# Editing a minibinder against ribosomal RNA small subunit methyltransferase D

The binder covers a patch of helix ends and adjoining loops on ribosomal RNA small subunit methyltransferase D from Pseudomonadota. A methionine and a proline give the patch a nonpolar centre, ringed by arginines, a histidine and a glutamate.

Target sequence: MKPGIRIIGGRFRGRKIPVPDCPGLRPTTDRVRETLFNWLMPRMHEARCLDAFAGSGALGFEALSRGANAVVMLEKDAKAHASLQRVAETLKRPELQIIKTDTCIYLAEASTAFDIIFLDPPYHAGLLESCLAHIEKNRLLTAEGVLYVEAAAPLSPPAAFQVLREGRAGLSHYALWIWSR

Starting binder, 68 residues: MIFYFYFEDEDGRRYRVRFELDPGSPEAEEQALALRLLIRMYKGLKAGYVTPEEFKRFLREYRIEVRQ

Folding the sequences together gives this model.
């Protein structure tokens, strides 16, 4: 079993989250999560959040712990989804929704905007770009909302978005993007 | 317009935050965004999701006036 992760702040600080044994699942490090949520802090309270590639739930559970008003977590893999459900049962928070689905299918059909969207897709060409296209087309990010993006390669936002924050941790590149203009 | 926010840190020290918004200035939109972020941070502080240390850091990063 991979080393576990822990919730860093908020009402569930210190709670350990299992990391399911799934191919390609790589949870964001504690340092990156701490940096990310310091950046998000002015936008976190009462935010509606989407964890589009939830995995272990590191980002979605952290947002829930820090006062998000709604957290939707998407996970396609049955084992990872079951792990998320087990953690959710111990937290018993009505604002948390876990959906076993393909992220691109969900985004293509969604019509309700989020204040914060976490996009940490598994390494596949074109997946991040497809998600961004659906978010733009369906206006799934609120006017002042932010996207978190993570990749193993340098990131450049498409024209609809601009960089608010960016950073590196080892080989990982991560950023917060907002609507252009 | 001037907005005041009051908070207490973990040592019991009391602070006053002063935020000025000038609707007529060329910076009015930027000021309005900063005020909305400040209000959300303040609500998070009062709800227990933001520590006083985290709130002080936000004030410094946004260069928002604070007095003890």
């Amino acid at each position: 079993m991979k080393p576990g992760i822990r919730i860093i702040g908020g009402r569930f600080r210190g709670r350990k989250i299992p990391v399911p044994d799934c191919p390609g699942l790589r949870p964001t490090t504690d340092r990156v999560r701490e940096t990310l949520f310091n950046w998000l802090m002015p936008r976190m309270h009462e935010a509606r959040c989407l964890d589009a590639f939830a995995g272990s739930g590191a980002l979605g559970f952290e947002a829930l712990s820090r006062g998000a008003n709604a957290v939707v977590m998407l996970e396609k893999d049955a084992k990872a989804h079951a792990s998320l459900q087990r953690v959710a049962e111990t937290l018993k928070r009505p604002e948390l929704q876990i959906i076993k689905t393909d992220t691109c299918i969900y985004l293509a059909e969604a019509s309700t905007a989020f204040d914060i969207i976490f996009l940490d897709p598994p390494y596949h060409a074109g997946l991040l770009e497809s998600c961004l296209a659906h978010i733009e087309k369906n206006r799934l990010l609120t006017a002042e909302g932010v996207l978190y993006v993570e990749a193993a390669a340098p990131l450049s936002p498409p024209a609809a978005f601009q960089v608010l924050r960016e950073g590196r941790a080892g080989l990982s590149h991560y950023a917060l993007w907002i609507w252009s203009r | 317009m001037i907005f005041y926010f009051y908070f207490e840190d973990e040592d019991g020290r009391r602070y006053r935050v002063r935020f000025e918004l000038d609707p007529g200035s060329p910076e009015a939109e930027e000021q309005a965004l900063a005020l909305r972020l400040l209000i959300r941070m303040y609500k998070g502080l009062k709800a227990g999701y933001v520590t006083p240390e985290e709130f002080k850091r936000f004030l410094r990063e946004y260069r928002i006036e604070v007095r003890q």

The binder meets this surface with two helices and the loop between them. Each mutant is made from the incumbent, the best design so far, and compared with it. All structures and binding effects here come from computational prediction, not from measurement.

## V50W

Binder V50 lies in the loop between the helices and rests against target M41. Replacing it with tryptophan gives a large predicted loss. The mutant cannot be placed on the target with confidence, so its contacts are unknown. The bulky indole may lack room among the side chains around it.

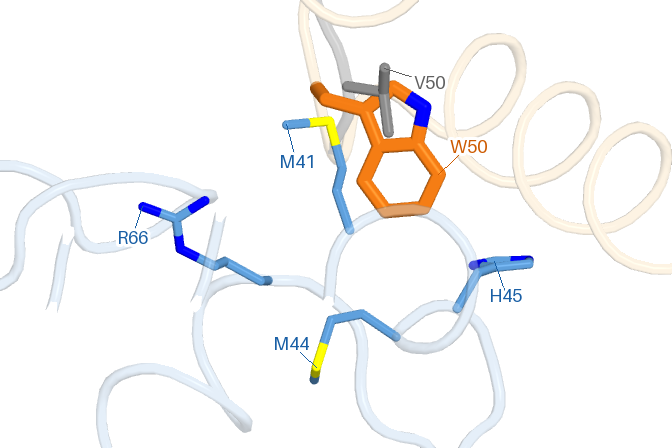
V50W, with the old side chain in gray, the new one in orange, and target M41, M44, H45 and R66 in blue. Each close-up shows one of several predicted models, with close polar atoms joined by dashes; the text goes by what most predictions agree on, which may be fewer bonds.

## M41A

The binder's own M41, on helix 1, touches target M41 and P42. Trimming it to alanine is predicted to stabilize the complex greatly, and this mutant becomes the incumbent.

Alanine still reaches both target residues, while the contacts of helix 2 change. Binder E54 leaves target M41 and forms a salt bridge with R66, binder R57 hydrogen-bonds to target N38, and binder F58 now meets target M41. The long methionine probably crowds the interface, whereas a methyl group lets helix 2 settle.

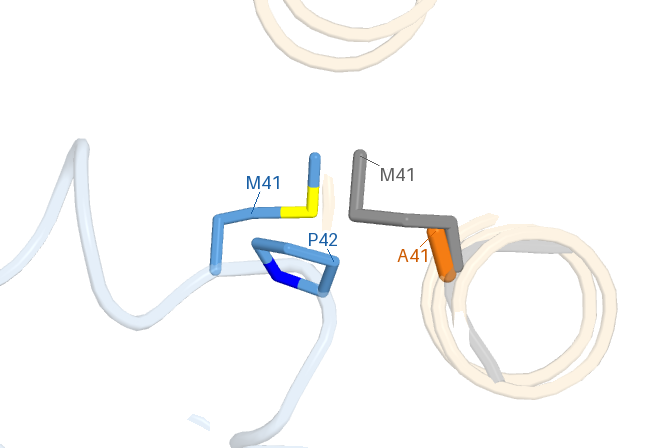
M41A on the binder, beside target M41 and P42.

## E61D

On helix 2, binder E61 forms a salt bridge with target R165. With aspartate in its place, predicted binding is essentially unchanged, and the incumbent stays. The shorter acid makes no consistent contact with the target, which suggests that this salt bridge contributes little.

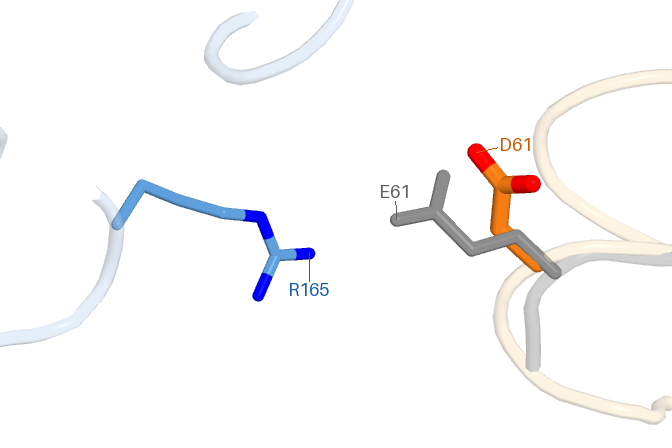
E61D, shown with target R165.

## L37I

Binder L37, on helix 1, lies against target P42 and R43. The edit to isoleucine brings a large predicted loss.

I37 keeps R43 but loses P42, and binder R40, A41 and Y49 lose their packing against target P42, M41 and R11, respectively. New contacts, including a salt bridge from binder R40 to target D115 and a hydrogen bond from binder Y62 to target R43, do not compensate. Branching closer to the backbone seems to shift the helix off the nonpolar centre.

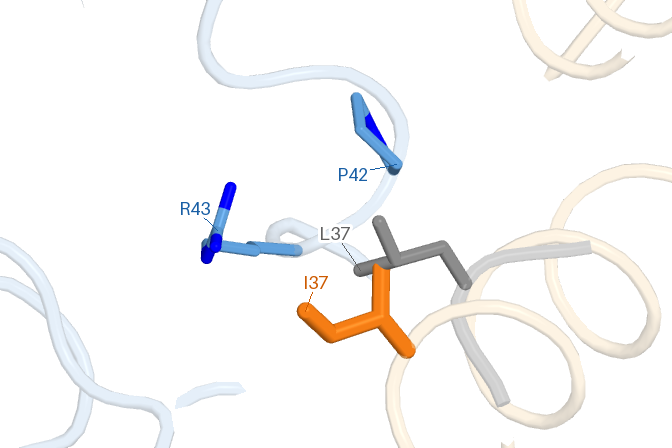
L37I, next to target P42 and R43.

## L37K

This edit puts lysine in place of the same leucine over target P42 and R43. Predicted binding is sharply reduced, and no reliable bound arrangement emerges. Losing the leucine's shape is a plausible cause, perhaps compounded by a positive charge near target R43.

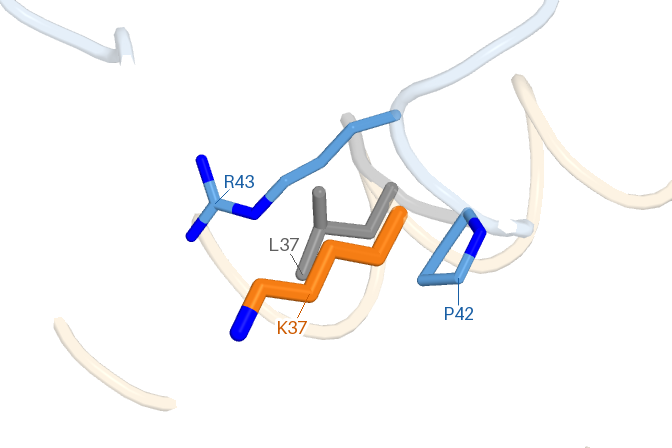
L37K, with target P42 and R43.

## L37R

Arginine now replaces binder L37 at its contact with target P42 and R43. The edit is predicted to destabilize the complex severely.

R37 touches both residues and adds a salt bridge to target E144, but its charge sits close to that of target R43. Binder L33 also loses target E144, and binder A41 loses target P42. Repulsion and disturbed packing probably outweigh the new ion pair.

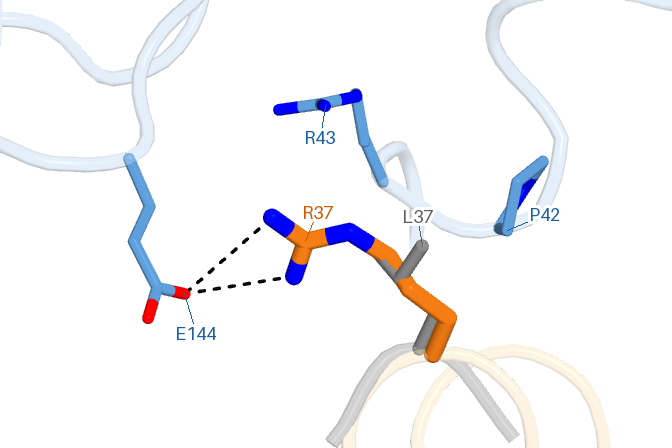
L37R among target P42, R43 and E144.

## L33N

Binder L33, on helix 1, leans on target E144. Changing it to asparagine causes a large predicted loss. N33 only grazes the glutamate. Leucine may be useful for covering the nonpolar stem of that side chain, and asparagine is also less suited to a helix.

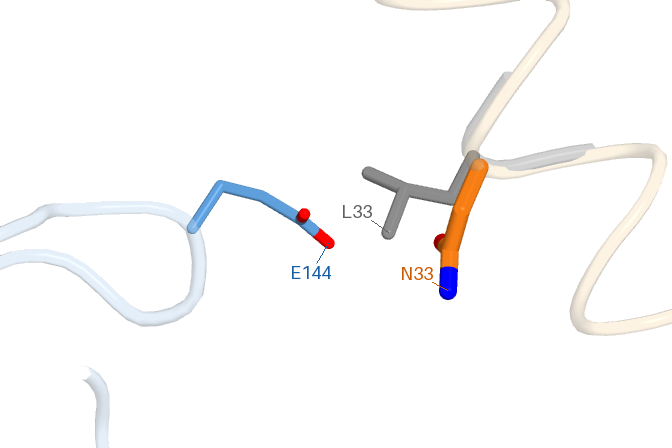
L33N, beside target E144.

## A47I

Binder A47, at the end of helix 1, makes only glancing contact with target H45. With isoleucine there, predicted binding is greatly reduced. The mutant's placement is too uncertain for contacts to explain the result, though a larger, branched side chain may not fit where the helix turns into the loop.

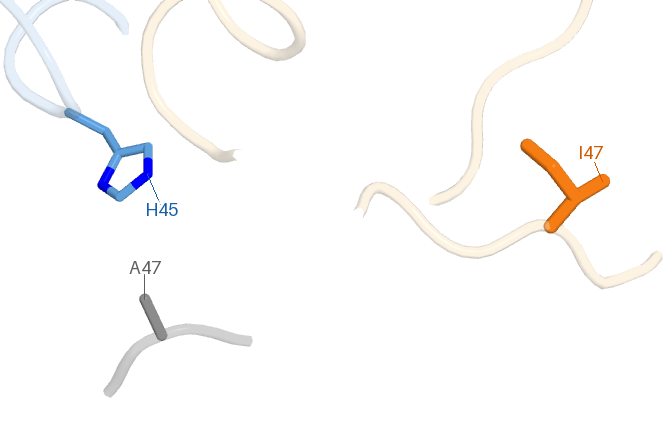
A47I laid onto the earlier design's pose, with target H45.

## R36K

Binder R36, on helix 1, forms a salt bridge with target E144. Substituting lysine is predicted to destabilize the complex. K36 retains the salt bridge and also lies against E144, so the contacts do not account for the loss. Arginine's broad guanidinium group may pair better with the carboxylate.

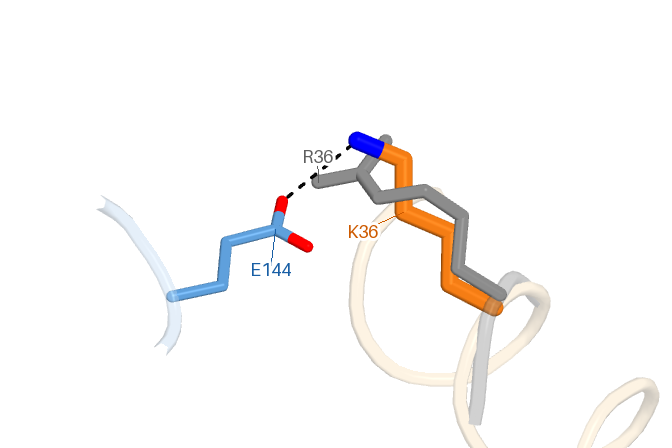
R36K, shown with target E144.

## L37F

Phenylalanine takes the place of binder L37, which covers target P42 and R43. The result is a large predicted loss. The ring reaches both residues, but binder A41 loses contact with target P42. A bigger, rigid side chain may prop the helix away from the proline.

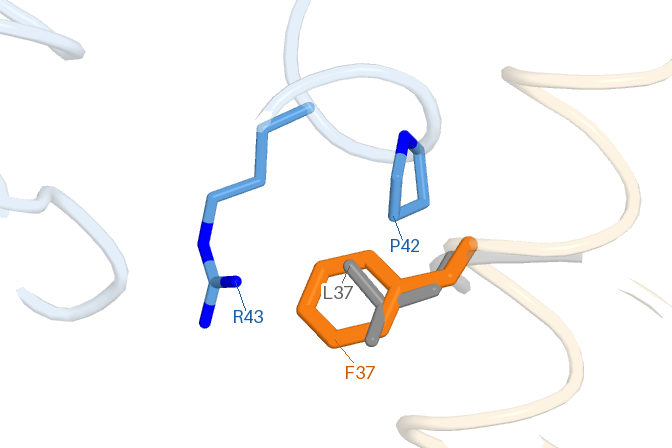
L37F, alongside target P42 and R43.

## L37M

This mutant exchanges binder L37, the neighbour of target P42 and R43, for methionine. Predicted binding is reduced, though less than with the other replacements here.

M37 holds P42 but lets go of R43, while binder Y62 gains a hydrogen bond to target R165. A flexible nonpolar chain probably imitates leucine best without matching its fit. The incumbent still carries M41A alone.

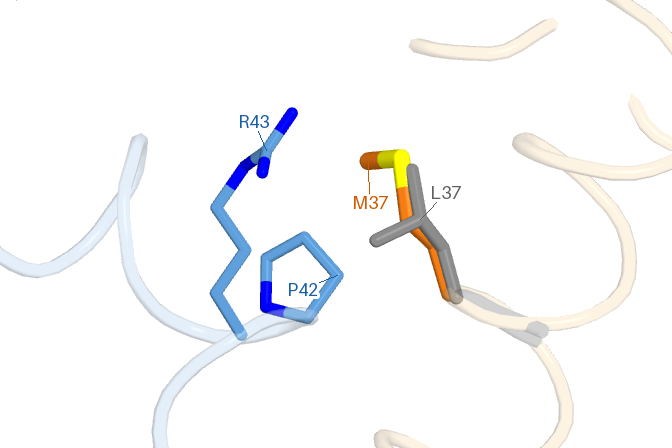
L37M, near target P42 and R43.

## V50W on the M41A background

In the incumbent, binder V50 still touches target M41 from the loop. Here the edit to tryptophan gives a predicted gain, and the double mutant becomes the incumbent.

W50 spreads across target F37, M41, M44 and R66. Binder Y49 gains a backbone hydrogen bond to target R66 and loses its hydrogen bond to R11. Binder R57 trades its hydrogen bond with target N38 for packing, and binder R40 loses its bond to the backbone of target R43. The added nonpolar burial appears to outweigh these losses.

The two V50W mutants differ only at binder position 41, so the predicted benefit of tryptophan depends on M41A. Removing the methionine most likely makes room for the indole.

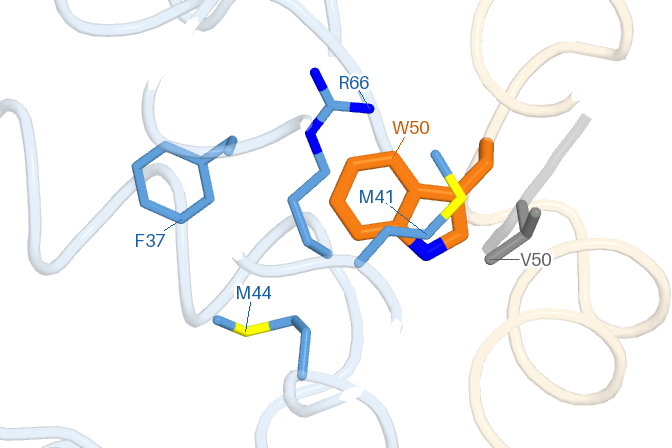
V50W with target F37, M41, M44 and R66.

## R40M

Binder R40, on helix 1, runs along target P42, R43 and H45 and hydrogen-bonds to the H45 backbone. Methionine leaves predicted binding about the same and is not carried forward. M40 touches only H45, and binder Y49 loses its contact with that histidine. The arginine's contacts seem to matter less than their extent suggests.

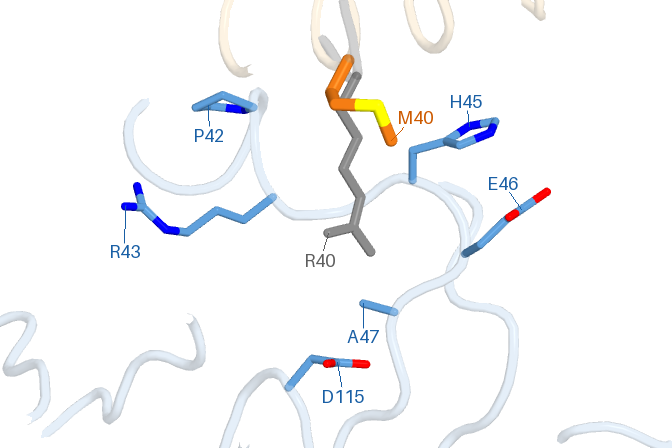
R40M with target P42, R43, H45, E46, A47 and D115.

## F55Y

On helix 2, binder F55 just brushes target M41. The edit to tyrosine yields neither a clear predicted gain nor a loss, so the incumbent keeps phenylalanine. Y55 makes fuller contact with the methionine, but this may add little because other binder residues already surround it.

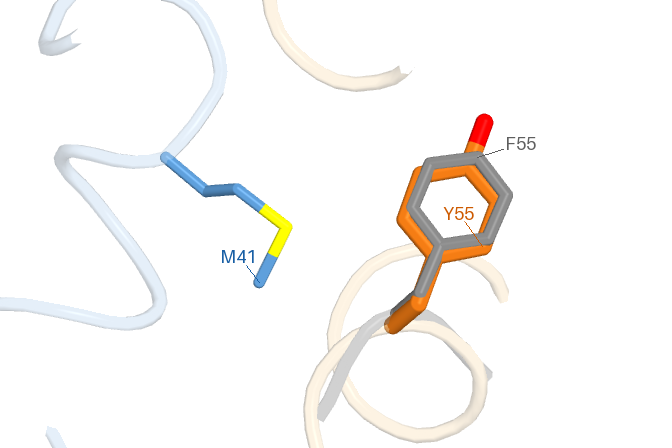
F55Y, beside target M41.

## F58I

Binder F58, on helix 2, sits over target M41 and P42. Isoleucine is predicted to destabilize the complex greatly. No dependable placement of the mutant is found. A smaller, branched side chain probably cannot cover the nonpolar centre as the aromatic ring does.

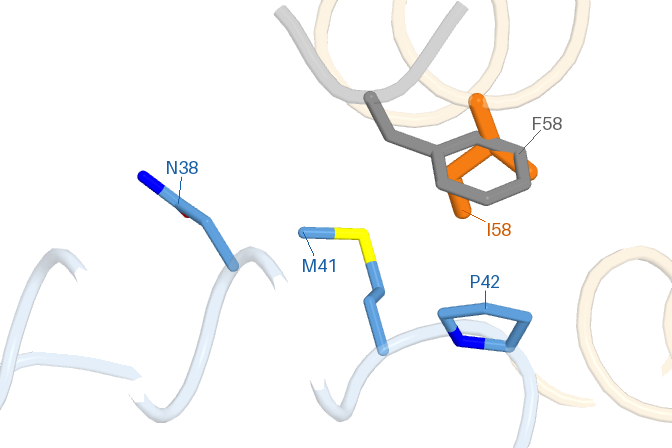
F58I with target N38, M41 and P42.

## The resulting design and what the target favors

The best design carries M41A and V50W. Its modelled interface is confident, and it shows a large predicted gain over the start.

Final binder: MIFYFYFEDEDGRRYRVRFELDPGSPEAEEQALALRLLIRAYKGLKAGYWTPEEFKRFLREYRIEVRQ

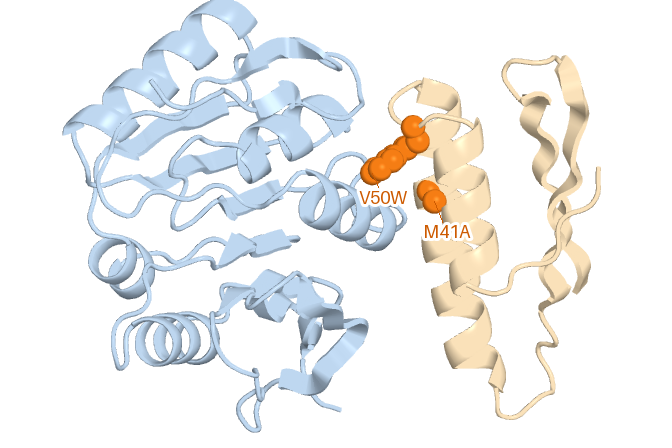
The final complex, with the target in pale blue, the binder in pale orange, and the side chains changed by M41A and V50W as orange spheres.

The predictions favor close, uncrowded nonpolar packing around target M41 and P42. On the binder, that means leucine at 37, a small alanine at 41 and an aromatic phenylalanine at 58. Tryptophan at 50 extends this core toward target F37 and M44, provided position 41 has been trimmed. Near target E144, they favor binder L33 and R36. Binder Y49 and E54 engage target R66 in the model, but neither is tested by an edit.

Binder positions 40, 55 and 61 each tolerate the one replacement tried. The predictions argue against charge or a different shape at 37, asparagine at 33, lysine at 36, isoleucine at 47 or 58, and tryptophan at 50 alongside methionine at 41. On this surface, an added salt bridge or hydrogen bond is not expected to make up for a poorer fit at the centre.